Designing a minibinder against a dodecin family protein

Target, a dodecin family protein from Lutibacter sp. (possibly one domain of it): MAVMKVIEVMASSTKNWEEATKNAVAHASKSVKHIKSAFVQSQSVVINNNSVEEFRVNVKITFEVK
Starting binder, an 87-residue minibinder: SNNRIVLEFRNYPGPDSGGIDGIGEFVKELAELLEKGKLPAVLKILRQILTFQWPFFSKEIREAVIKLIKKLPKDARDFYLEIVKKQ

Where does the binder sit? It covers a patch made of the target's strands, from F39 to N48 and from S51 to R56, together with the loop at N49 and N50 and the helix that carries W17 and E18. The binder's first strand, around residues 4 to 11, pairs with the target strand from Q41 to I47 through backbone hydrogen bonds. Its second helix, around residues 39 to 56, lies over W17, V45, I47, V52 and F55, while F26 on its first helix packs on V45. Everything here, structures and outcomes alike, is computed: a shift in binding is a forecast, and nobody has measured it. Each variant is compared with the parent, the best design so far.

1. For binding to the target, is the variant with F to T at position 9 and L to V at position 33 an upgrade or a downgrade? In the parent, F9 on the first strand packs on the target's W17 and Q43 and shares a backbone hydrogen bond with Q43. L33, on the first helix, only grazes I47. Result: a predicted downgrade, and the parent stays. The variant has no reliable modelled pose, so its contacts can't be read. Losing the aromatic ring beside W17 may contribute, but the two swaps can't be separated.

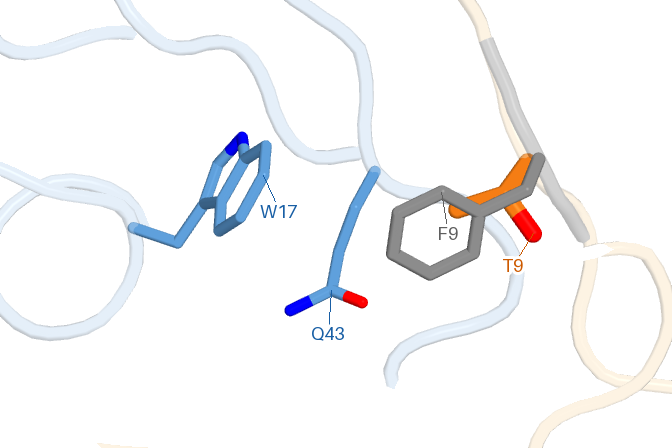
F to T at position 9, with the old side chain in gray, the new one in orange and the target's W17 and Q43 in blue. Dashes in these pictures mark polar contacts in a single prediction; a bond that most other predictions lack is treated as absent in the text.

2. How would binding to the target shift if the binder took on L to N at position 7? L7 sits mid-strand, packing on the target's V45 and pairing with it through the backbone. Result: it would probably weaken, and by a lot; the parent stays. No trustworthy pose comes out of the modelling. A likely reason is that asparagine puts a polar group where a greasy side chain had met a valine.

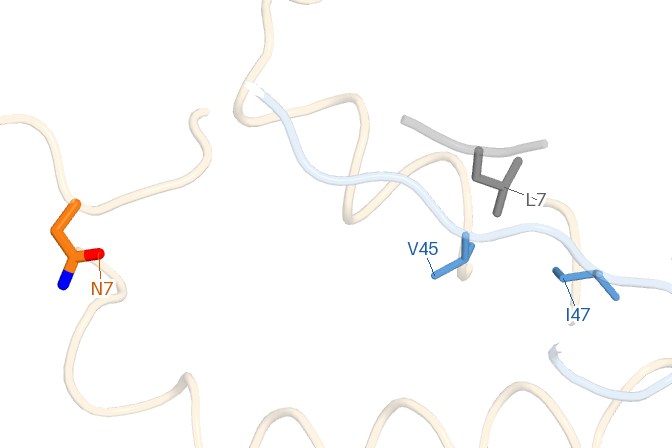
L to N at position 7, laid onto the earlier design's pose, with the target's V45 and I47.

3. True or false: the N to A variant at position 11 would outperform the parent in binding the target. N11, near the end of the first strand, packs on the target's F39, and its side chain hydrogen-bonds to Q43 and to the backbone of V40. Its own backbone pairs with Q41. Result: false, it is predicted to underperform, and the parent stays. The variant's pose is too uncertain to interpret. Alanine's side chain can't form hydrogen bonds, which probably matters here.

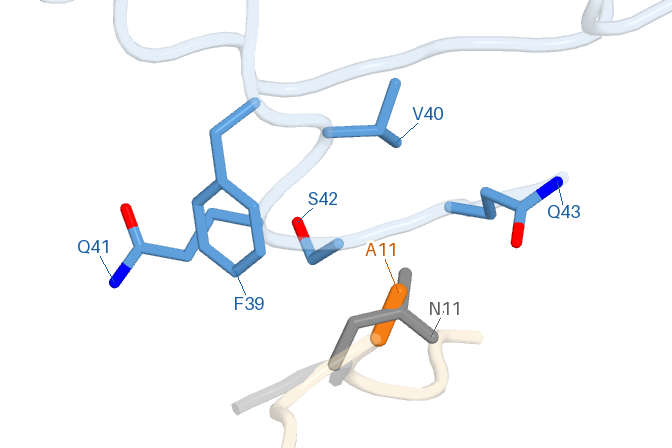
N to A at position 11, with the target's F39, V40, Q41, S42 and Q43.

4. Is the binder predicted to bind better or worse after F to V at position 9 and L to G at position 33? The parent is unchanged, so F9 still packs on the target's W17 and Q43, and L33 still lightly touches I47. Result: much worse, by prediction, and the parent stays. Again there is no dependable pose. Valine is greasy but has no ring, so the loss of aromatic surface may count, although glycine at position 33 could be just as responsible.

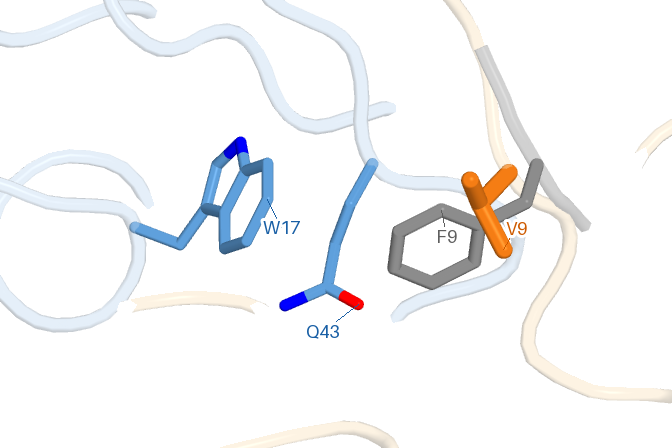
F to V at position 9, with the target's W17 and Q43.

5. Is binding to the target preserved, improved, or reduced following I to L at position 49? I49, on the second helix, packs on the target's W17. Result: improved, according to the prediction, so L49 is carried forward into a new parent. L49 packs on W17 just as I49 did. The two side chains are equally greasy and equal in size, differing only in shape, and the listed contacts don't explain the gain.

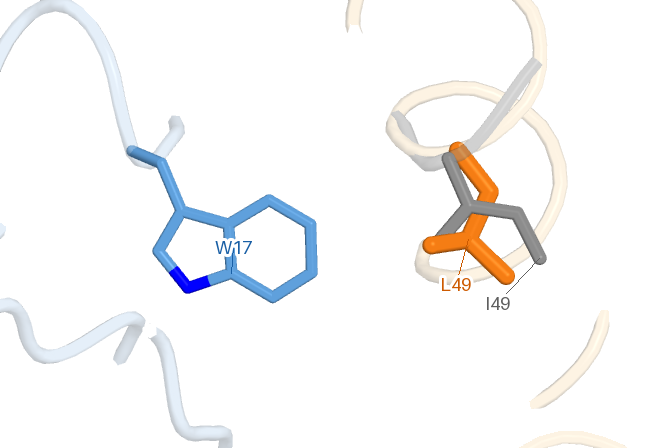
I to L at position 49, with the target's W17.

6. For binding to the target, is the F to R variant at position 56 an upgrade or a downgrade? F56, toward the end of the second helix, has no steady contact with the target. Result: a predicted upgrade, and R56 joins L49 in the parent. The arginine only brushes the target's Q43. Elsewhere, K38 now packs on N50, while Q53 loses its hydrogen bond to Q43. These small changes don't clearly account for the gain.

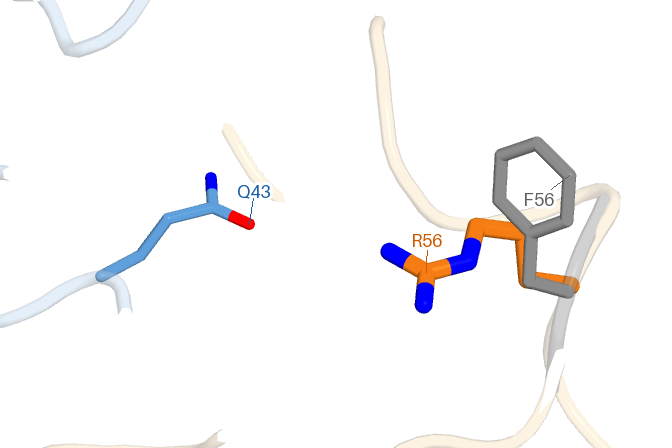
F to R at position 56, with the target's Q43.

7. How would binding to the target shift if the binder took on I to F at position 45? I45, on the second helix, packs on three greasy target residues: V45, I47 and V52. Result: it would likely weaken, by a large margin, and the parent stays. The model yields no confident placement for this variant. Phenylalanine is greasy too, so its larger size is the likelier problem.

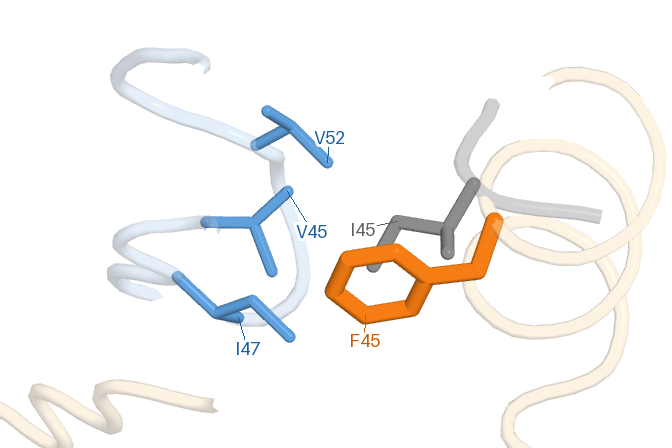
I to F at position 45, with the target's V45, I47 and V52.

8. True or false: the variant with N to D at position 3 and K to P at position 38 would outperform the parent in binding the target. N3 lightly touches the target's I47, N48 and N49. K38, in the loop before the second helix, packs on N50 and hydrogen-bonds to the backbone of N49. Result: false, it is expected to underperform, and the parent stays. D3 keeps the same light touches, and P38 still packs on N50 but loses the hydrogen bond, which proline's side chain can't make. A41 also loses its backbone bond with N50, while R4, F52 and Q53 gain contacts. Neither swap can be blamed alone.

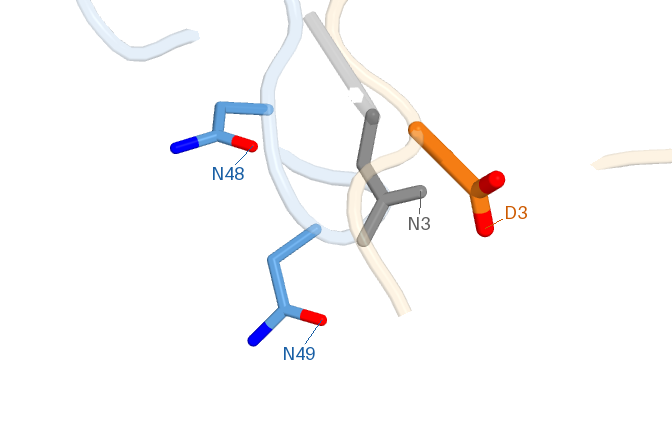
N to D at position 3, with the target's N48 and N49.

9. Is the binder expected to bind better or worse after R to L at position 10? R10, on the first strand, packs on the target's Q41. Result: worse, apparently, in the model's view, and the parent stays. L10 only grazes Q41 and S42. N11 and P13 stop packing on F39, and K38 no longer packs on N50, though F52 now reaches E18. Leucine is shorter and has no polar group to offer these polar neighbors, a plausible reason for the loss.

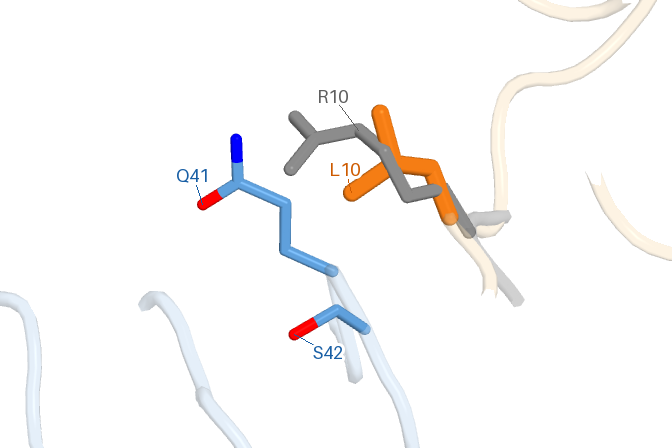
R to L at position 10, with the target's Q41 and S42.

10. Is binding to the target preserved, improved, or reduced following I to A at position 5 and R to K at position 56? I5 pairs with the target's I47 through the backbone, and the binder's R56 barely reaches Q43. Result: sharply reduced, the prediction says, and the parent stays. A5 keeps the backbone bond, K56 makes no steady contact, and L7 stops packing on V45. Alanine's smaller greasy side chain may be part of the cause, but the swaps came together and neither is isolated.

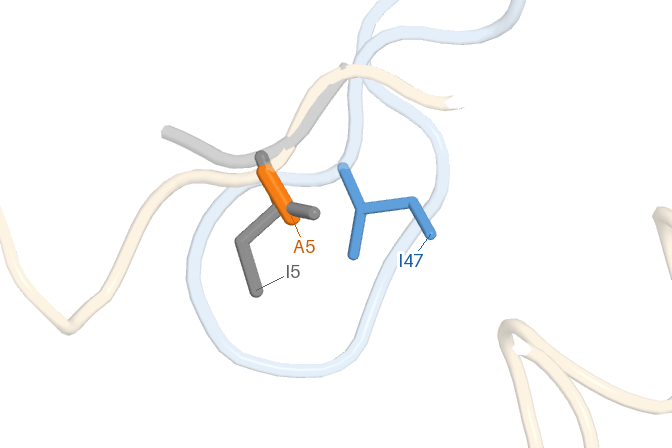
I to A at position 5, with the target's I47.

11. For binding to the target, is the Q to N variant at position 53 an upgrade or a downgrade? Q53, on the second helix, barely touches the target's Q43. Result: a predicted upgrade, and N53 enters the parent. N53 hydrogen-bonds to Q43, and nearby F52 now packs on W17, E18 and Q43. The shorter amide seems to suit this spot better, perhaps helped by the added aromatic packing.

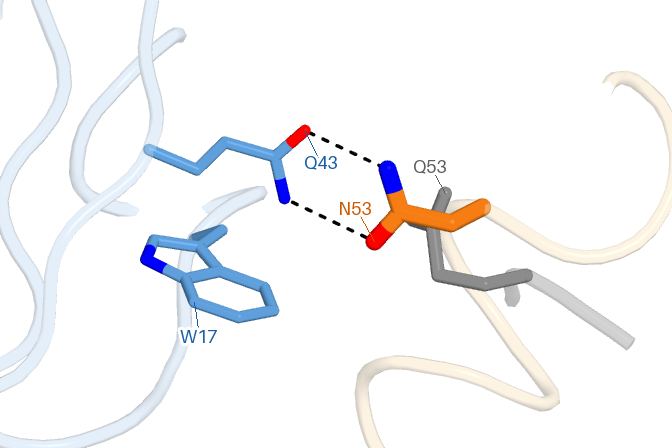
Q to N at position 53, with the target's W17 and Q43.

12. How would binding to the target shift if the binder took on E to Q at position 8 and K to M at position 44? E8 packs on the target's S42 and S44 and hydrogen-bonds to S42. K44 packs on V52 and F55, and its side chain bonds to the backbone of T14. Result: it would probably not shift, so the parent stays. Q8 keeps every contact. M44 keeps the packing but loses the bond to T14, as expected of a side chain without a charged amine.

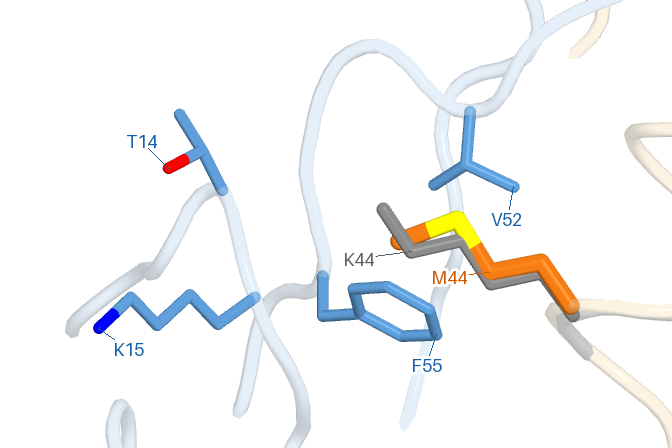
K to M at position 44, with the target's T14, K15, V52 and F55.

13. True or false: the K to Q variant at position 38 would outperform the parent in binding the target. K38 hydrogen-bonds to the target's N50. Result: false, the two are predicted to tie, and the parent stays. Q38 packs on N50 instead. Both side chains are long and polar, which may be why the exchange costs little.

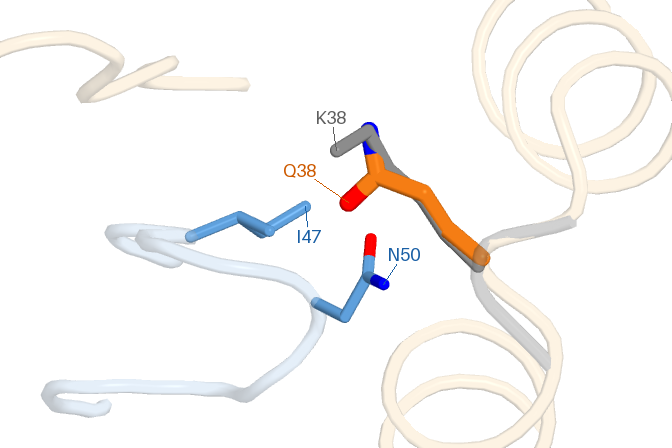
K to Q at position 38, with the target's I47 and N50.

14. By prediction, does the binder fare better or worse after R to K at position 4? R4 packs on the target's N48 and forms a salt bridge with the target's E53, though it sits near the target's like-charged R56. Result: neither, it should be similar, and the parent stays. K4 keeps the salt bridge and the packing on N48, and adds V46. The positive charge is retained, which probably explains the tie.

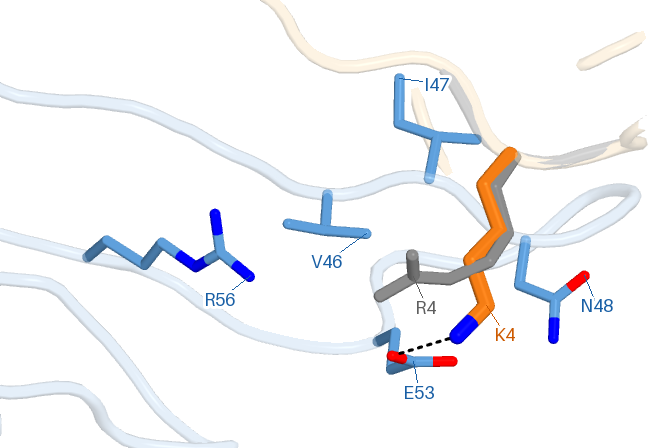
R to K at position 4, with the target's V46, I47, N48, E53 and R56.

15. Is binding to the target preserved, improved, or reduced following F to L at position 26? F26, on the first helix, packs on the target's W17 and V45. Result: reduced, as modelled, and the parent stays. L26 has no steady contact with the target, and K44 loses its bond to the backbone of T14. Leucine is greasy but smaller and not aromatic, so it likely fails to fill the same space.

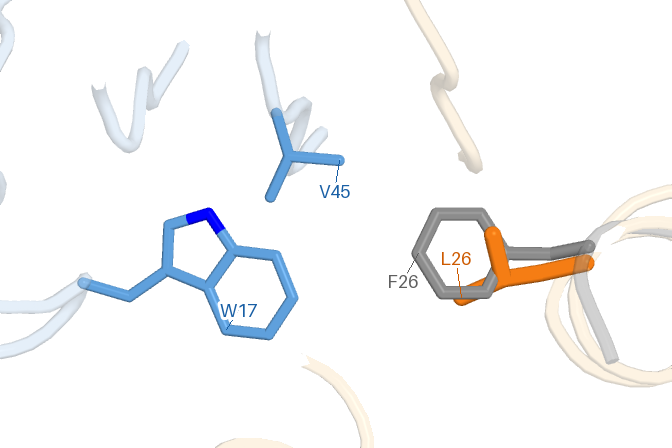
F to L at position 26, with the target's W17 and V45.

16. For binding to the target, is the N to L variant at position 53 an upgrade or a downgrade? N53, carried in the parent, hydrogen-bonds to the target's Q43. Result: a predicted downgrade, and the parent stays. L53 only skims W17 and Q43, and F52 stops packing on Q43. Leucine's side chain can't hydrogen-bond, which probably counts against it beside a glutamine.

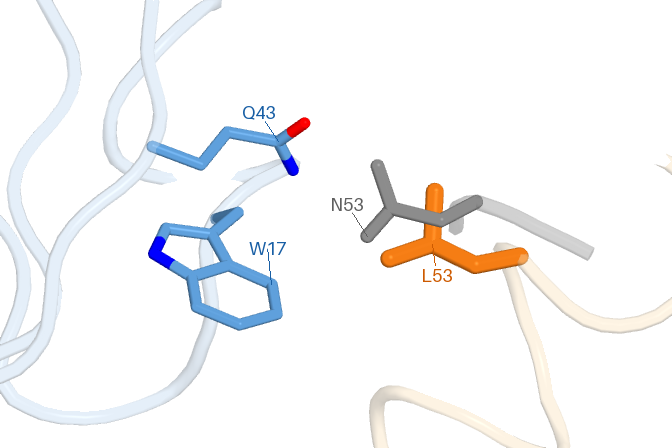
N to L at position 53, with the target's W17 and Q43.

17. How would binding to the target shift if the binder took on P to L at position 40 and I to V at position 45? P40, at the start of the second helix, barely touches the target's N50, and I45 packs on V45, I47 and V52. Result: it would probably strengthen, and both swaps enter the parent. L40 packs on N50, and the backbones of L39, L40 and A41 all hydrogen-bond to it. The binder's V45 packs only on the target's V45, F9 loses W17, and K44 loses its bond to T14. The gains cluster around position 40, and proline lacks the backbone N-H that leucine has, but the swaps aren't tested apart.

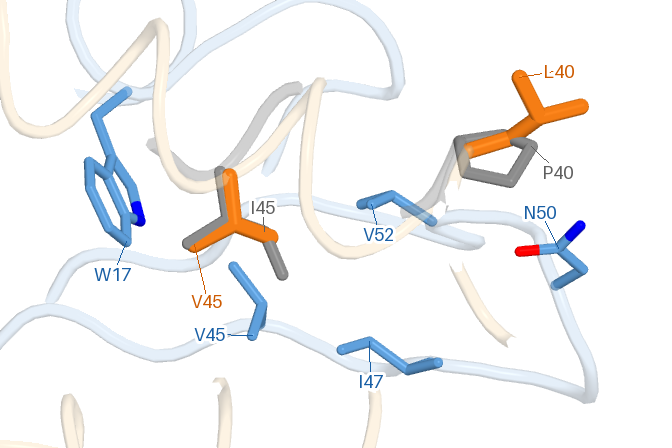
P to L at position 40 and I to V at position 45, with the target's W17, V45, I47, N50 and V52.

18. True or false: the variant with K to Q at position 38 and A to E at position 76 would outperform the parent in binding the target. K38 packs on the target's N49 and N50, while A76, on the fourth helix, has no steady contact. Result: false, the two would tie by prediction, and the parent stays. Q38 packs on N50 and bonds to its backbone, E76 still touches nothing steadily, and N3 loses its backbone bond with N49. Position 38 again seems to accept either long polar side chain.

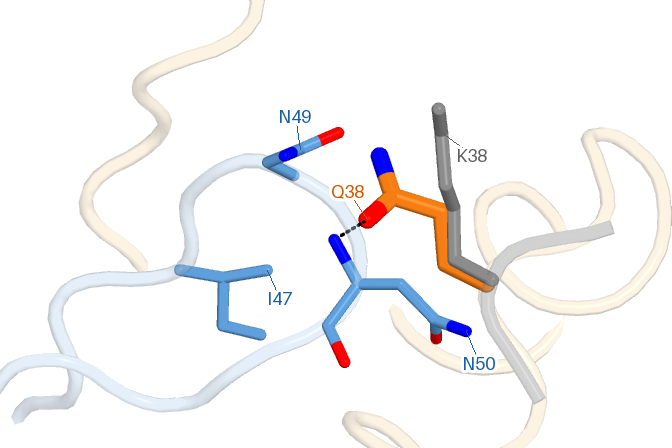
K to Q at position 38, with the target's I47, N49 and N50.

The best design is therefore the parent from the seventeenth variant, carrying V45, L49, N53 and R56 along with L40. Its binding is predicted to be far stronger than the starting binder's: SNNRIVLEFRNYPGPDSGGIDGIGEFVKELAELLEKGKLLAVLKVLRQLLTFNWPRFSKEIREAVIKLIKKLPKDARDFYLEIVKKQ

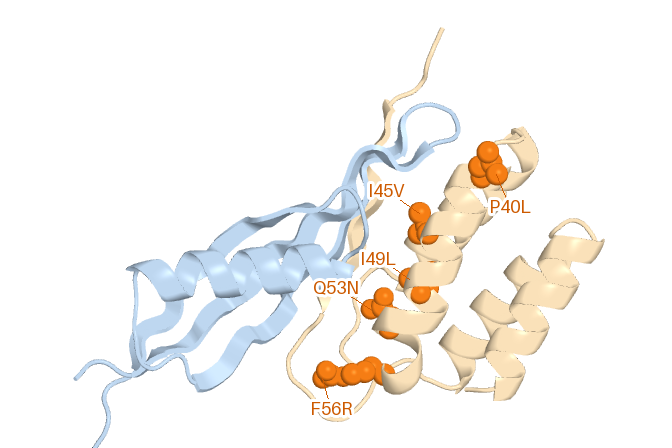
The whole final complex, with the target in pale blue, the binder in pale orange and the side chains that differ from the start as orange spheres.

What does this target want from a binder? The predictions favor a first strand that pairs with the target's edge from Q41 to I47, with a greasy residue at position 7 and a side chain able to hydrogen-bond at position 11. Position 10 favors arginine over leucine, and position 4 accepts either positive charge, opposite the target's E53. Around W17 and V45, phenylalanine at position 26 is favored over leucine, and keeping it at position 9 looks prudent, though both swaps there came with changes at position 33. On the second helix, position 49 favors leucine, position 53 a short amide that reaches Q43, and position 45 something no bulkier than isoleucine; valine is accepted there, at least alongside L40. Near N50, leucine at position 40 looks promising, with its share of the credit unsettled, and position 38 takes lysine or glutamine. Arginine at position 56 is favored over phenylalanine, for reasons the contacts leave open. What to avoid, on these predictions, is a polar residue at position 7, a greasy one at position 53, and a large ring at position 45. Alanine at position 5 and proline at position 38 also deserve caution, since each appeared only in a weaker pair.